Target: Nucleotidyltransferase, bacterial: MRPETLVRDYRAACDKLAAAMRKKDPSELERAGAIQYFELAFELGWKACKAKAEELGLTEVRSPRAALREAMAQKWIRDETRWLEMLEARNRMAHVYSAEQALEVFGRLADFSRALGQLAQALEGLAETK

Starting antibody Fv, heavy chain H: and light chain L:, each numbered straight through from its first residue: VH: DVQLQESGPSLVKPSQTLSLTCSVTGDSISDEAWSWIRKFPGNRLEYMGYVYDPGYTYYNPSLKSRISITRDTSKNQYYLDLNSVTTEDTATYYCANLKDDYWGQGTLVTVSA VL: DIVLTQSPATLSVTPGNSVSLSCRASQSVLIALHWYQQKSHESPRLLIKFASLLESGIPSRFSGSGSGTDFTLSINSVETEDFGMYFCQQGFSQLKTFGGGTKLEIK

Predicted structure:
Amino acid sequence: MRPETLVRDYRAACDKLAAAMRKKDPSELERAGAIQYFELAFELGWKACKAKAEELGLTEVRSPRAALREAMAQKWIRDETRWLEMLEARNRMAHVYSAEQALEVFGRLADFSRALGQLAQALEGLAETK
Amino acid sequence: DVQLQESGPSLVKPSQTLSLTCSVTGDSISDEAWSWIRKFPGNRLEYMGYVYDPGYTYYNPSLKSRISITRDTSKNQYYLDLNSVTTEDTATYYCANLKDDYWGQGTLVTVSA
Amino acid sequence: DIVLTQSPATLSVTPGNSVSLSCRASQSVLIALHWYQQKSHESPRLLIKFASLLESGIPSRFSGSGSGTDFTLSINSVETEDFGMYFCQQGFSQLKTFGGGTKLEIK
């Protein structure tokens, strides 16, 4: 129940980010919004991974980093480098943002959006087999 | 499970330095921001600042040169030093990771002559 | 600083009734507005992240809405365990700020 809700909400957040990435010449506010939707999607994604791992009897997924390791082991994600980049971006964003740093993060969001969408599809496939 | 616990004195005299320790168990403090937050009498919460990694910190401008937040990854601890305290610094002090919603239980520090 | 103004300061309610708590920001925080509950002698507990995302383990009677400057926390069918303080917190700026709180108490 909760895992299905998490996966659905995760997909919705991924879709909002993907839609934001299709917008041409976004305003400063639209860029800030896309970054916030990335943060939301990342949180939902690792928590969905945690919930799916718990269904498998794995109880040591207690952090985003542990969720990433488990998602790699389960083959829910393939691009470890991209996911480590997302984790670094997520961990930095609450701390310092200059206009220059915001643009740097925004420039990577298209690749992040694709990786997040691939996980969403993998988790949705797991829900079907249950 | 990740747990945070504050430790330090419960009573500090005016003009002294308030020094607190946050001990973290269940996860490494590396590669995340770790914060101090205080709650005054009357339920007002104030964000004090964070430490991310060596040499990278943020401090509430209202606390400017009085505050220092440091960490020791080998002990999995981070620290608050607040210099030149007055009775207005009387509060419950929390260590926290806001991103992951980890909070210590809080420690009341009274500043009194 | 981004000032968060919560209203009302105190809300008295009979269990079973529904309530809404308001948080207004002095400038837009987009969706970076979070809600905490704090009961006496406890640490704050995150209820809602990013205005509307309900945290794991939080009852579904809690919900959040809003964006920009105006935000609402709603509790449908208040239970006795829900009484306590509620704070909003913005994560838009580096300097995180909290609202003054709303005390939810039994009528």
């Amino acid at each position: 129940m909760r895992p299905e809700t998490l996966v659905r909400d995760y997909r919705a957040a991924c879709d909002k980010l993907a839609a934001a990435m299709r917008k041409k010449d976004p305003s400063e506010l639209e860029r800030a919004g896309a970054i916030q939707y990335f943060e939301l999607a990342f949180e939902l994604g690792w928590k969905a991974c945690k919930a799916k791992a718990e269904e498998l009897g794995l109880t040591e997924v207690r952090s985003p980093r542990a969720a990433l390791r488990e998602a790699m082991a389960q083959k829910w994600i393939r691009d470890e480098t991209r996911w480590l980049e997302m984790l670094e971006a997520r961990n930095r964003m609450a701390h310092v943002y200059s206009a220059e740093q915001a643009l740097e993060v925004f420039g990577r969001l298209a690749d992040f959006s694709r990786a997040l969408g691939q996980l969403a599809q993998a988790l949705e496939g797991l829900a079907e087999t249950k | 499970d990740v747990q945070l616990q504050e430790s330090g004195p419960s009573l500090v005299k005016p003009s002294q330095t308030l020094s607190l320790t946050c001990s973290v168990t269940g996860d490494s403090i590396s590669d995340e921001a770790w914060s101090w937050i205080r709650k005054f009498p009357g339920n007002r919460l104030e964000y004090m600042g964070y430490v991310y990694d060596p040499g990278y910190t943020y401090y509430n401008p209202s606390l400017k040169s009085r505050i220092s937040i440091t960490r020791d990854t080998s002990k999995n601890q981070y620290y608050l030093d607040l210099n030149s305290v007055t009775t207005e610094d009387t509060a419950t002090y929390y260590c926290a990771n806001l991103k992951d919603d980890y909070w210590g239980q809080g420690t009341l520090v009274t500043v009194s002559a | 600083d981004i000032v968060l103004t919560q209203s009302p300061a105190t809300l008295s309610v009979t269990p079973g009734n529904s309530v809404s708590l308001s948080c207004r920001a002095s400038q837009s925080v987009l969706i970076a507005l979070h809600w905490y509950q704090q009961k006496s002698h406890e640490s704050p507990r995150l209820l809602i992240k990013f205005a509307s995302l309900l945290e794991s383990g939080i009852p579904s009677r809690f919900s959040g809405s809003g964006s920009g400057t105006d935000f609402t926390l709603s509790i449908n069918s208040v239970e006795t365990e829900d009484f306590g303080m509620y704070f909003c917190q913005q994560g838009f700026s580096q300097l995180k700020t909290f609202g003054g709180g709303t005390k939810l108490e039994i009528k």

Nothing here was tested at the bench: every structure, contact and change in binding described below is the output of a structure prediction model.

## Round 1: L:L30N, L:F50G, L:L53Y, L:F92I

This round put four light-chain substitutions into the starting design: L:L30N in CDR-L1, L:F50G and L:L53Y in CDR-L2, and L:F92I in CDR-L3. The variant strongly underperformed the template in silico, so the template stayed. L:L30 had packed against target L29, A32 and Q36, L:F50 against E39 and L40, and L:L53 against L40 and L44, while L:F92 only grazed Q36. The model could not place the variant reliably, so its new contacts can't be read. Putting polar asparagine and bare glycine where greasy side chains had met the helices probably cost packing, though no single substitution can be blamed.

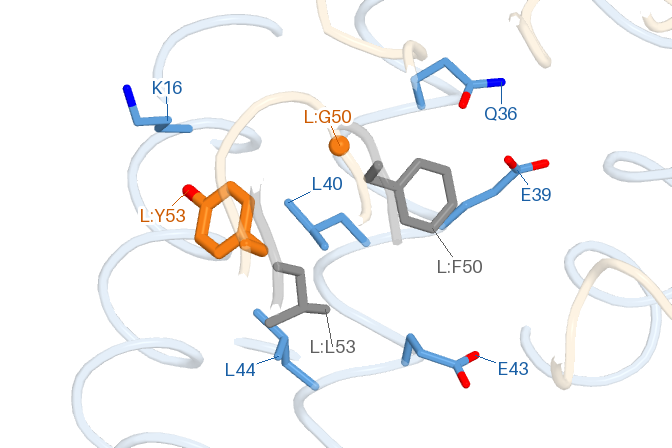
Close-up of L:L53Y and L:F50G near target Q36, E39, L40 and L44, with the old side chains gray, the new ones orange and the target's residues blue. The close-ups each come from a single predicted structure, whose polar contacts are dashed; only those that persist from model to model count as bonds in the text.

## Round 2: H:D27S, H:Y50M, L:V29A, L:F92L

H:D27S (CDR-H1), H:Y50M (CDR-H2), L:V29A (CDR-L1) and L:F92L (CDR-L3) were tried together. Predicted affinity decreased sharply, and the template was kept. H:Y50 had packed on target H95 and hydrogen-bonded to its backbone. Methionine can pack but has no hydroxyl to replace that bond, a plausible part of the loss. H:D27 had no steady contact, L:V29 bonded to Q36 through its own backbone, and L:F92 made only a light touch. The variant's pose was too uncertain to show which change mattered.

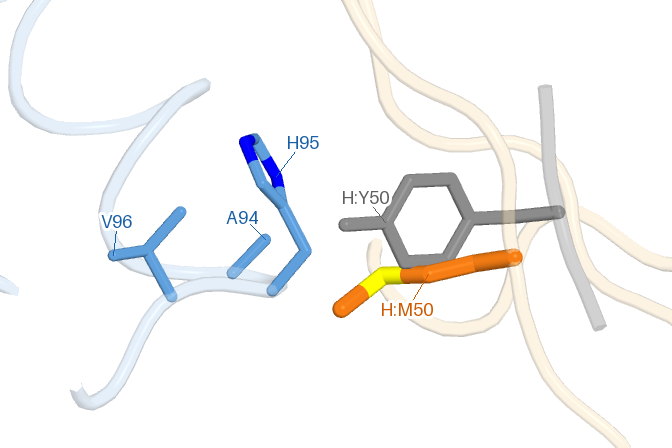
Close-up of H:Y50M beside target A94, H95 and V96.

## Round 3: H:A33S, H:Y52F, H:Y56F, L:Q94R

The substitutions were H:A33S in CDR-H1, H:Y52F and H:Y56F in CDR-H2, and L:Q94R in CDR-L3. Predicted binding was essentially unchanged, and the template was not replaced. H:S33 had a weaker hold on target H95 than alanine. H:F52 kept R92 but exchanged N91 for H95, and H:F56 lost V96. L:R94 moved from H95 and V96 to Y97. With contacts both lost and gained, the near-tie may reflect small effects cancelling. It also suggests that the hydroxyls of H:Y52 and H:Y56 mattered little here.

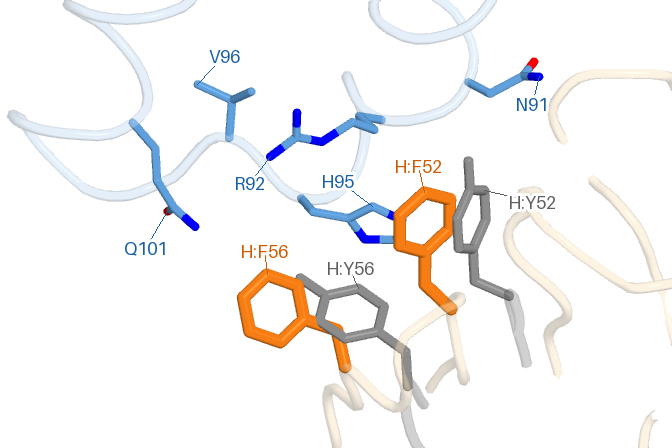
Close-up of H:Y52F and H:Y56F near target N91, R92, H95 and V96.

## Round 4: H:Y52F, H:D100R, L:L30F, L:L53I

H:Y52F returned, joined by H:D100R in CDR-H3, L:L30F in CDR-L1 and L:L53I in CDR-L2. The combination fell far below the template in silico and was dropped. H:D100 had formed a salt bridge with target R90; arginine there would set positive against positive, the likeliest source of trouble. The light-chain changes also altered the shape of two side chains packed on the helices, at L29, A32 and Q36 and at L40 and L44. No dependable pose emerged to separate these effects.

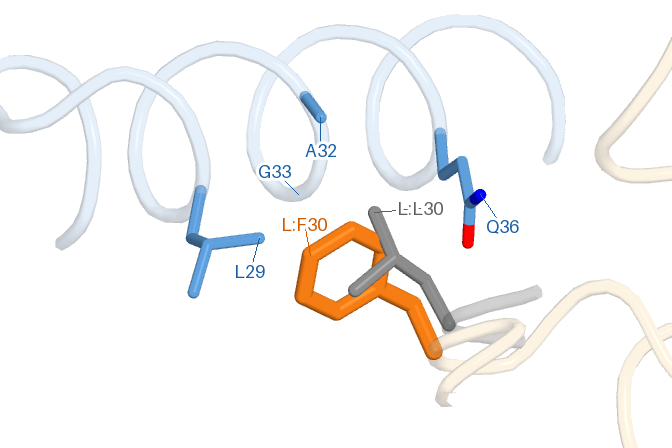
Close-up of L:L30F near target L29, A32, G33 and Q36.

## Round 5: H:E32Y, H:A33D, H:K99P, L:A32S

This variant carried H:E32Y and H:A33D in CDR-H1, H:K99P in CDR-H3 and L:A32S in CDR-L1. Predicted binding was reduced, and the template held. H:K99 had paired with target E39 while lying against R90, and H:A33 had packed on H95. H:E32 and L:A32 had only slight contact with N91 and Q36. Proline cannot supply the charge that met E39, which may have contributed, but the pose was too unsure to assign the loss.

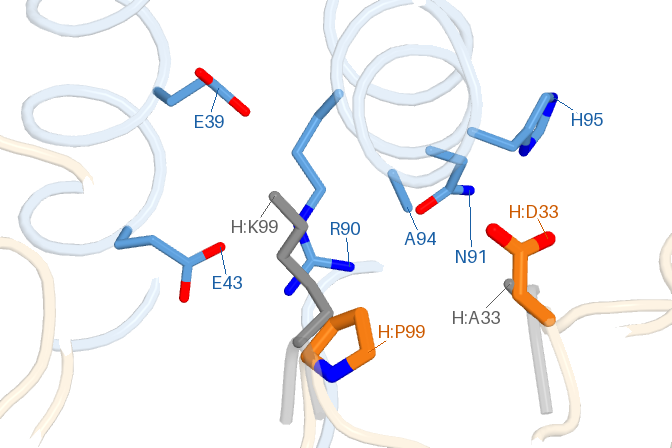
Close-up of H:K99P and H:A33D near target E39, R90, N91 and H95.

## Round 6: L:L30I, L:I31Q

Two neighbors in CDR-L1 changed: L:L30I and L:I31Q. The pair underperformed in silico, and the template remained. Here the pose was readable. L:I30 kept target L29, A32 and Q36 and added G33, while L:F92 gained A32. L:Q31 kept its backbone hydrogen bond to Q36 but lost the side-chain packing on Q36 and Y37. Swapping a greasy side chain for a polar one at position 31 is the more likely cost, though the two changes were not tested apart.

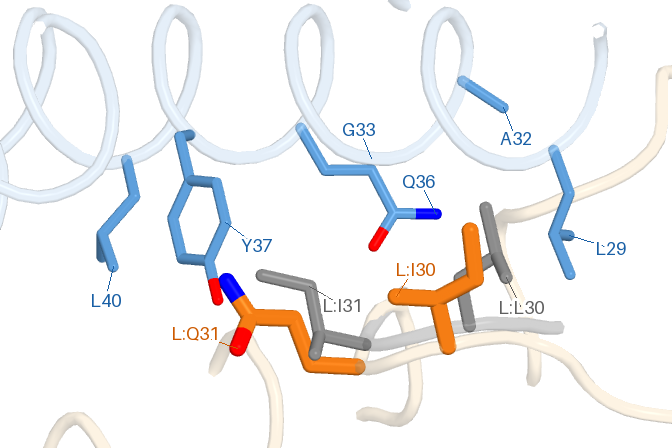
Close-up of L:L30I and L:I31Q near target L29, A32, Q36 and Y37.

## Round 7: H:D27S, L:L30M, L:F50L, L:L53K

H:D27S was combined with L:L30M, L:F50L and L:L53K. Predicted affinity dropped by a wide margin, leaving the template in place. H:D27 had no steady contact to lose. The three light-chain residues had covered target L29, A32, Q36, E39, L40 and L44. Lysine at position 53 would bring a charge to the leucine pair L40 and L44, a plausible penalty. The model gave no reliable placement, so the share of each change is unknown.

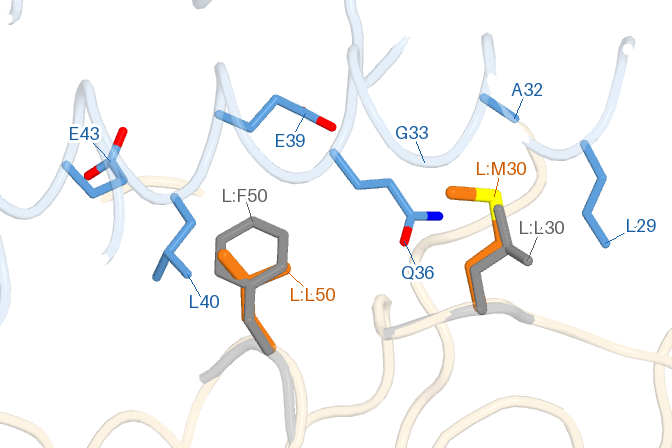
L:L30M and L:F50L, with the variant laid onto the earlier design's pose, near target L29, A32, Q36, E39 and L40.

## Round 8: L:F50I, L:L53G

Only CDR-L2 was altered, with L:F50I and L:L53G. The result was much worse in silico than the template, which was retained. L:F50 had rested on target E39 and L40, and L:L53 on L40 and L44. Isoleucine has no aromatic ring and glycine has no side chain, so lost hydrophobic cover is a reasonable explanation. The variant's contacts could not be resolved, but the round does tie a large loss to these two positions alone.

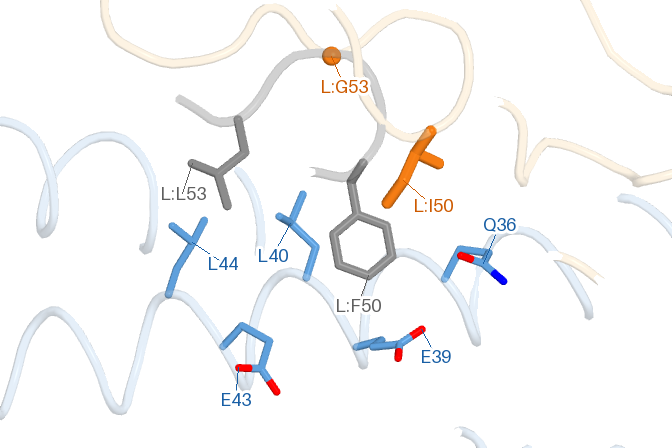
Close-up of L:F50I and L:L53G near target E39, L40, E43 and L44.

## Round 9: L:S93I, L:K96L

Both substitutions, L:S93I and L:K96L, lie in CDR-L3. The variant outperformed the template in silico and became the new template. L:S93 had no steady contact; L:I93 packed on target A32. L:K96 had hydrogen-bonded to the backbone of A94, whereas L:L96 packed on H95 and V96. Several heavy-chain contacts shifted too: H:Y56 gained R92 and H:Y58 gained V96, while H:A33 and H:Y50 lost contacts with H95. Greasy side chains beside A32 and V96 probably helped, but the pair was not split.

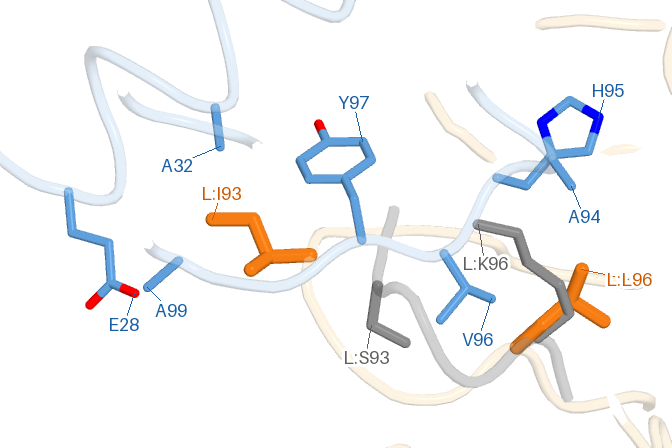
L:S93I and L:K96L, with the old binder laid onto the new pose, near target A32, A94, H95 and V96.

## Round 10: H:K99A, L:A32G

H:K99A in CDR-H3 came with L:A32G in CDR-L1. Predicted binding improved again, and both changes were carried forward. H:K99 had a salt bridge with target E39 but also packed on R90, A94 and H95. H:A99 gave that up, bonding to R90 through its backbone and packing on N91. Relief from placing lysine against like-charged R90 may outweigh the lost salt bridge. L:G32 had less contact with Q36 than alanine, so its own contribution is unclear.

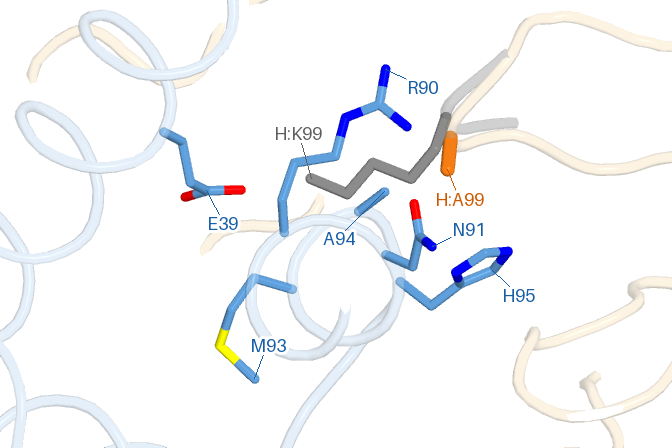
Close-up of H:K99A near target E39, R90, N91 and H95.

## Round 11: H:A33V, H:A99L, L:G32A, L:I93S

H:A33V and H:A99L were joined by L:G32A and L:I93S, which restored two starting residues. Predicted affinity decreased, and the template stayed. H:V33 still packed on target H95. H:L99 covered R90, N91 and A94 but lost the backbone hydrogen bond to R90, and H:Y50 lost its bond to the backbone of V96. L:S93 gave up a light touch on V96; L:A32 was little changed. The bulk of leucine may have disturbed the close fit around position 99, though four changes moved at once.

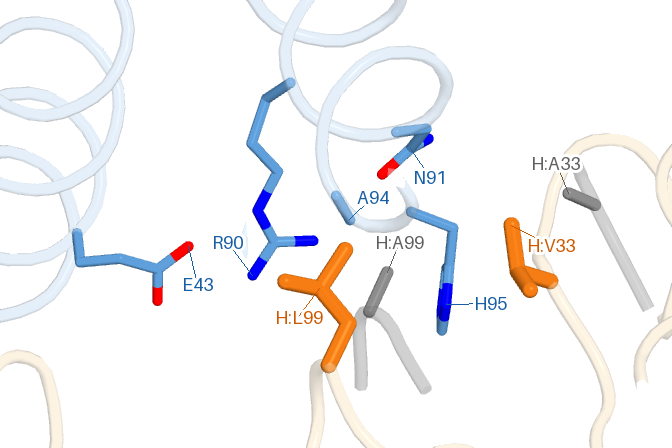
Close-up of H:A99L and H:A33V near target R90, N91, A94 and H95.

## Round 12: H:L98Q, L:L95I

This round paired H:L98Q in CDR-H3 with L:L95I in CDR-L3. It ranked far below the template in silico and was set aside. H:L98 had packed on target H95; H:Q98 bonded to H95 through its backbone and packed on A94 instead. L:I95 lost a faint touch on V96. New salt bridges appeared from H:D31 to R65 and H:D53 to R92, yet H:A33, H:S35 and H:Y50 lost contacts. Polar glutamine in a greasy spot is a plausible cause, but the contacts alone do not explain so large a drop.

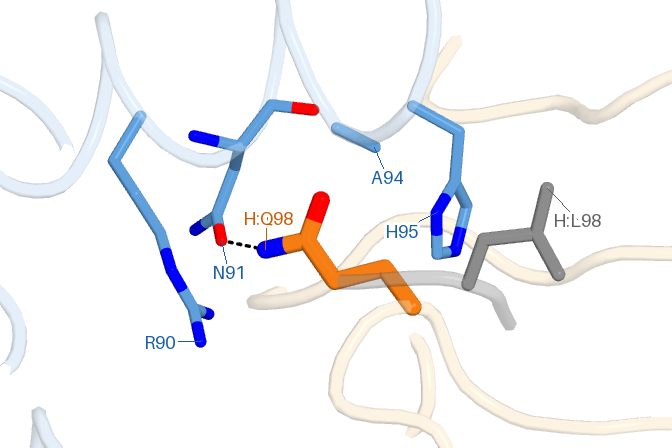
Close-up of H:L98Q near target R90, N91, A94 and H95.

## Round 13: H:L98T, L:L53F

H:L98T was tested with L:L53F. The variant underperformed, and the template was unchanged. H:T98 had no steady target contact, where leucine had packed on H95, and H:Y50 lost its bond to the backbone of V96. L:F53 kept target L40 and L44 and added D9. The smaller, more polar threonine is the likelier weak point, since phenylalanine lost no packing, but the pairing leaves this unproven.

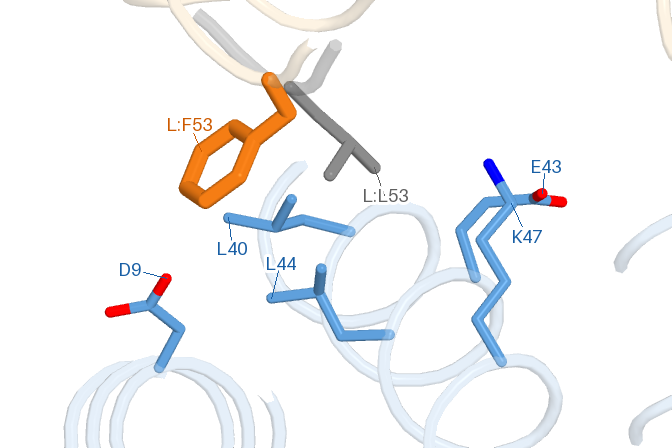
Close-up of L:L53F near target D9, L40, E43 and L44.

## Round 14: H:D31Y, H:Y50Q, L:L53F, L:L96F

L:L53F appeared again, now with H:D31Y, H:Y50Q and L:L96F. Predicted binding was greatly reduced, so the template was kept. Many contacts grew: H:Y31 packed on target R65, L:F53 reached D9, and L:F96 packed on A94, H95 and V96. H:Q50, however, kept only H95, losing V96 and the hydrogen bond to its backbone. Losing the tyrosine ring at position 50 is a reasonable suspect, although the added contacts elsewhere leave the result only partly explained.

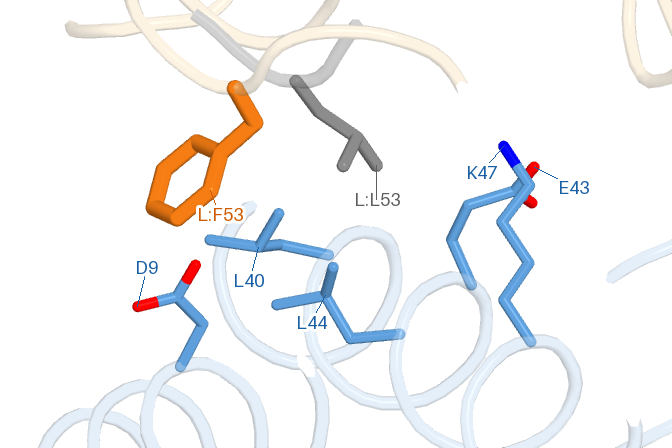
Close-up of L:L53F, as combined in this round, near target D9, L40, E43 and L44.

## Round 15: H:A33Y, H:Y56D, L:S52A, L:L95N

The set was H:A33Y in CDR-H1, H:Y56D in CDR-H2, L:S52A in CDR-L2 and L:L95N in CDR-L3. It outperformed the template in silico, and all four substitutions were adopted. H:A33 had packed only on target H95; H:Y33 packed on N91, R92 and H95 and hydrogen-bonded to R92. H:E32 also gained a salt bridge with R65. Positions H:56 and L:52 had no steady contact before or after, and L:95 stayed marginal. The larger aromatic side chain at H:33 is thus the likeliest contributor, though not an isolated one.

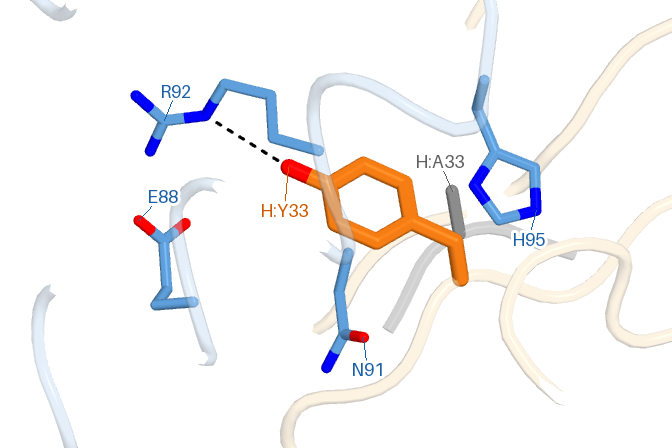
Close-up of H:A33Y near target E88, N91, R92 and H95.

## Round 16: H:L98S, H:D100Q, L:K49D, L:L96W

H:L98S and H:D100Q altered CDR-H3, L:K49D a framework position, and L:L96W CDR-L3. Predicted affinity fell steeply, and the template survived. H:D100 had a salt bridge with target R90, and L:K49 had one with E43. Glutamine removes the first charge, and aspartate would face E43 with a like charge, so lost electrostatics probably weighed heavily. H:L98 had packed on H95 and L:L96 on V96. No trustworthy pose showed what replaced these contacts.

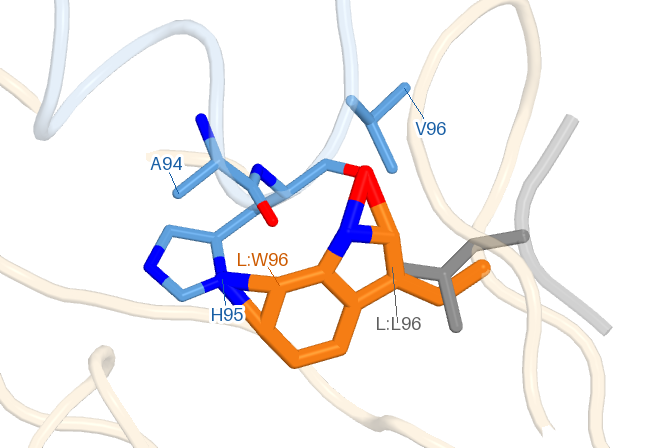
Close-up of L:L96W near target A94, H95 and V96.

## Round 17: H:A99I, L:N95D

H:A99I and L:N95D were made together. The variant was far worse than the template in silico and was not adopted. H:A99 had bonded to target R90 through its backbone and packed on N91, while L:N95 had barely met V96. Isoleucine's extra bulk at the tight H:99 position is the more plausible problem, but the uncertain pose cannot confirm it.

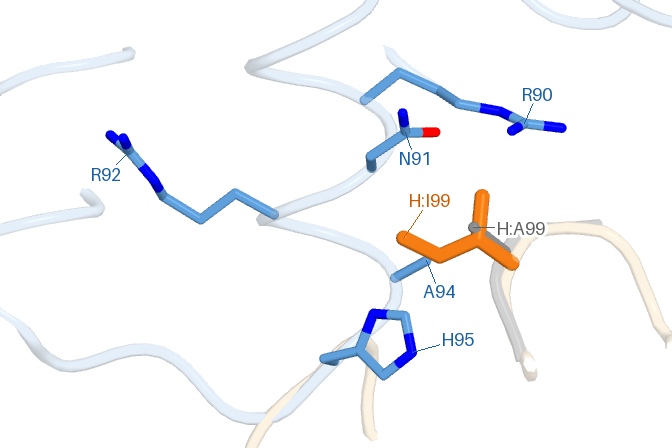
H:A99I, with the variant laid onto the earlier design's pose, near target R90, N91, A94 and H95.

## The resulting design

The best design is the round 15 template, predicted to bind far better than the start. It combines the substitutions adopted in rounds 9, 10 and 15: VH: DVQLQESGPSLVKPSQTLSLTCSVTGDSISDEYWSWIRKFPGNRLEYMGYVYDPGDTYYNPSLKSRISITRDTSKNQYYLDLNSVTTEDTATYYCANLADDYWGQGTLVTVSA VL: DIVLTQSPATLSVTPGNSVSLSCRASQSVLIGLHWYQQKSHESPRLLIKFAALLESGIPSRFSGSGSGTDFTLSINSVETEDFGMYFCQQGFIQNLTFGGGTKLEIK

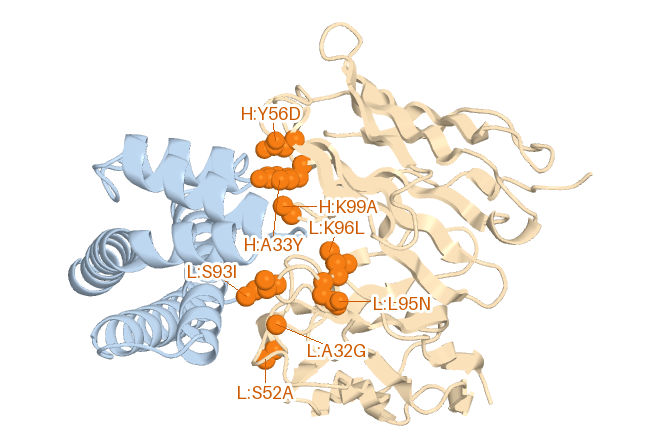
The whole final complex, with the target pale blue, the binder pale orange and the side chains that differ from the start shown as orange spheres.

## What this target wants from a binder

The predictions favor a light chain that lays greasy side chains along the target's helices. Leucine at L:30 and L:53 and phenylalanine at L:50 cover L29, A32, Q36, E39, L40 and L44, and every replacement tried there sat in a losing combination. Isoleucine at L:31 is also worth keeping. Phenylalanine at L:53 kept its packing, so its own effect remains open.

Around H95 and V96, they favor tyrosine at H:50 and leucine at H:98, with leucine at L:96 in place of lysine. Larger aromatics at L:96 appeared only in losing sets. Tyrosine at H:33 looks promising for reaching N91, R92 and H95; serine there came out level in its set, while aspartate and valine were in weaker ones.

Charges should be matched: aspartate at H:100 for R90, lysine at L:49 for E43, and glutamate at H:32 for R65. At H:99, small alanine is favored; lysine, proline, leucine and isoleucine all belonged to lower-ranked designs.

Avoid polar or missing side chains against the helices, reversed charges beside R90 or E43, and bulk at H:99. More contacts did not guarantee a better prediction. Because nearly all these substitutions were tested in groups, single changes to the final design would be the clearest next test.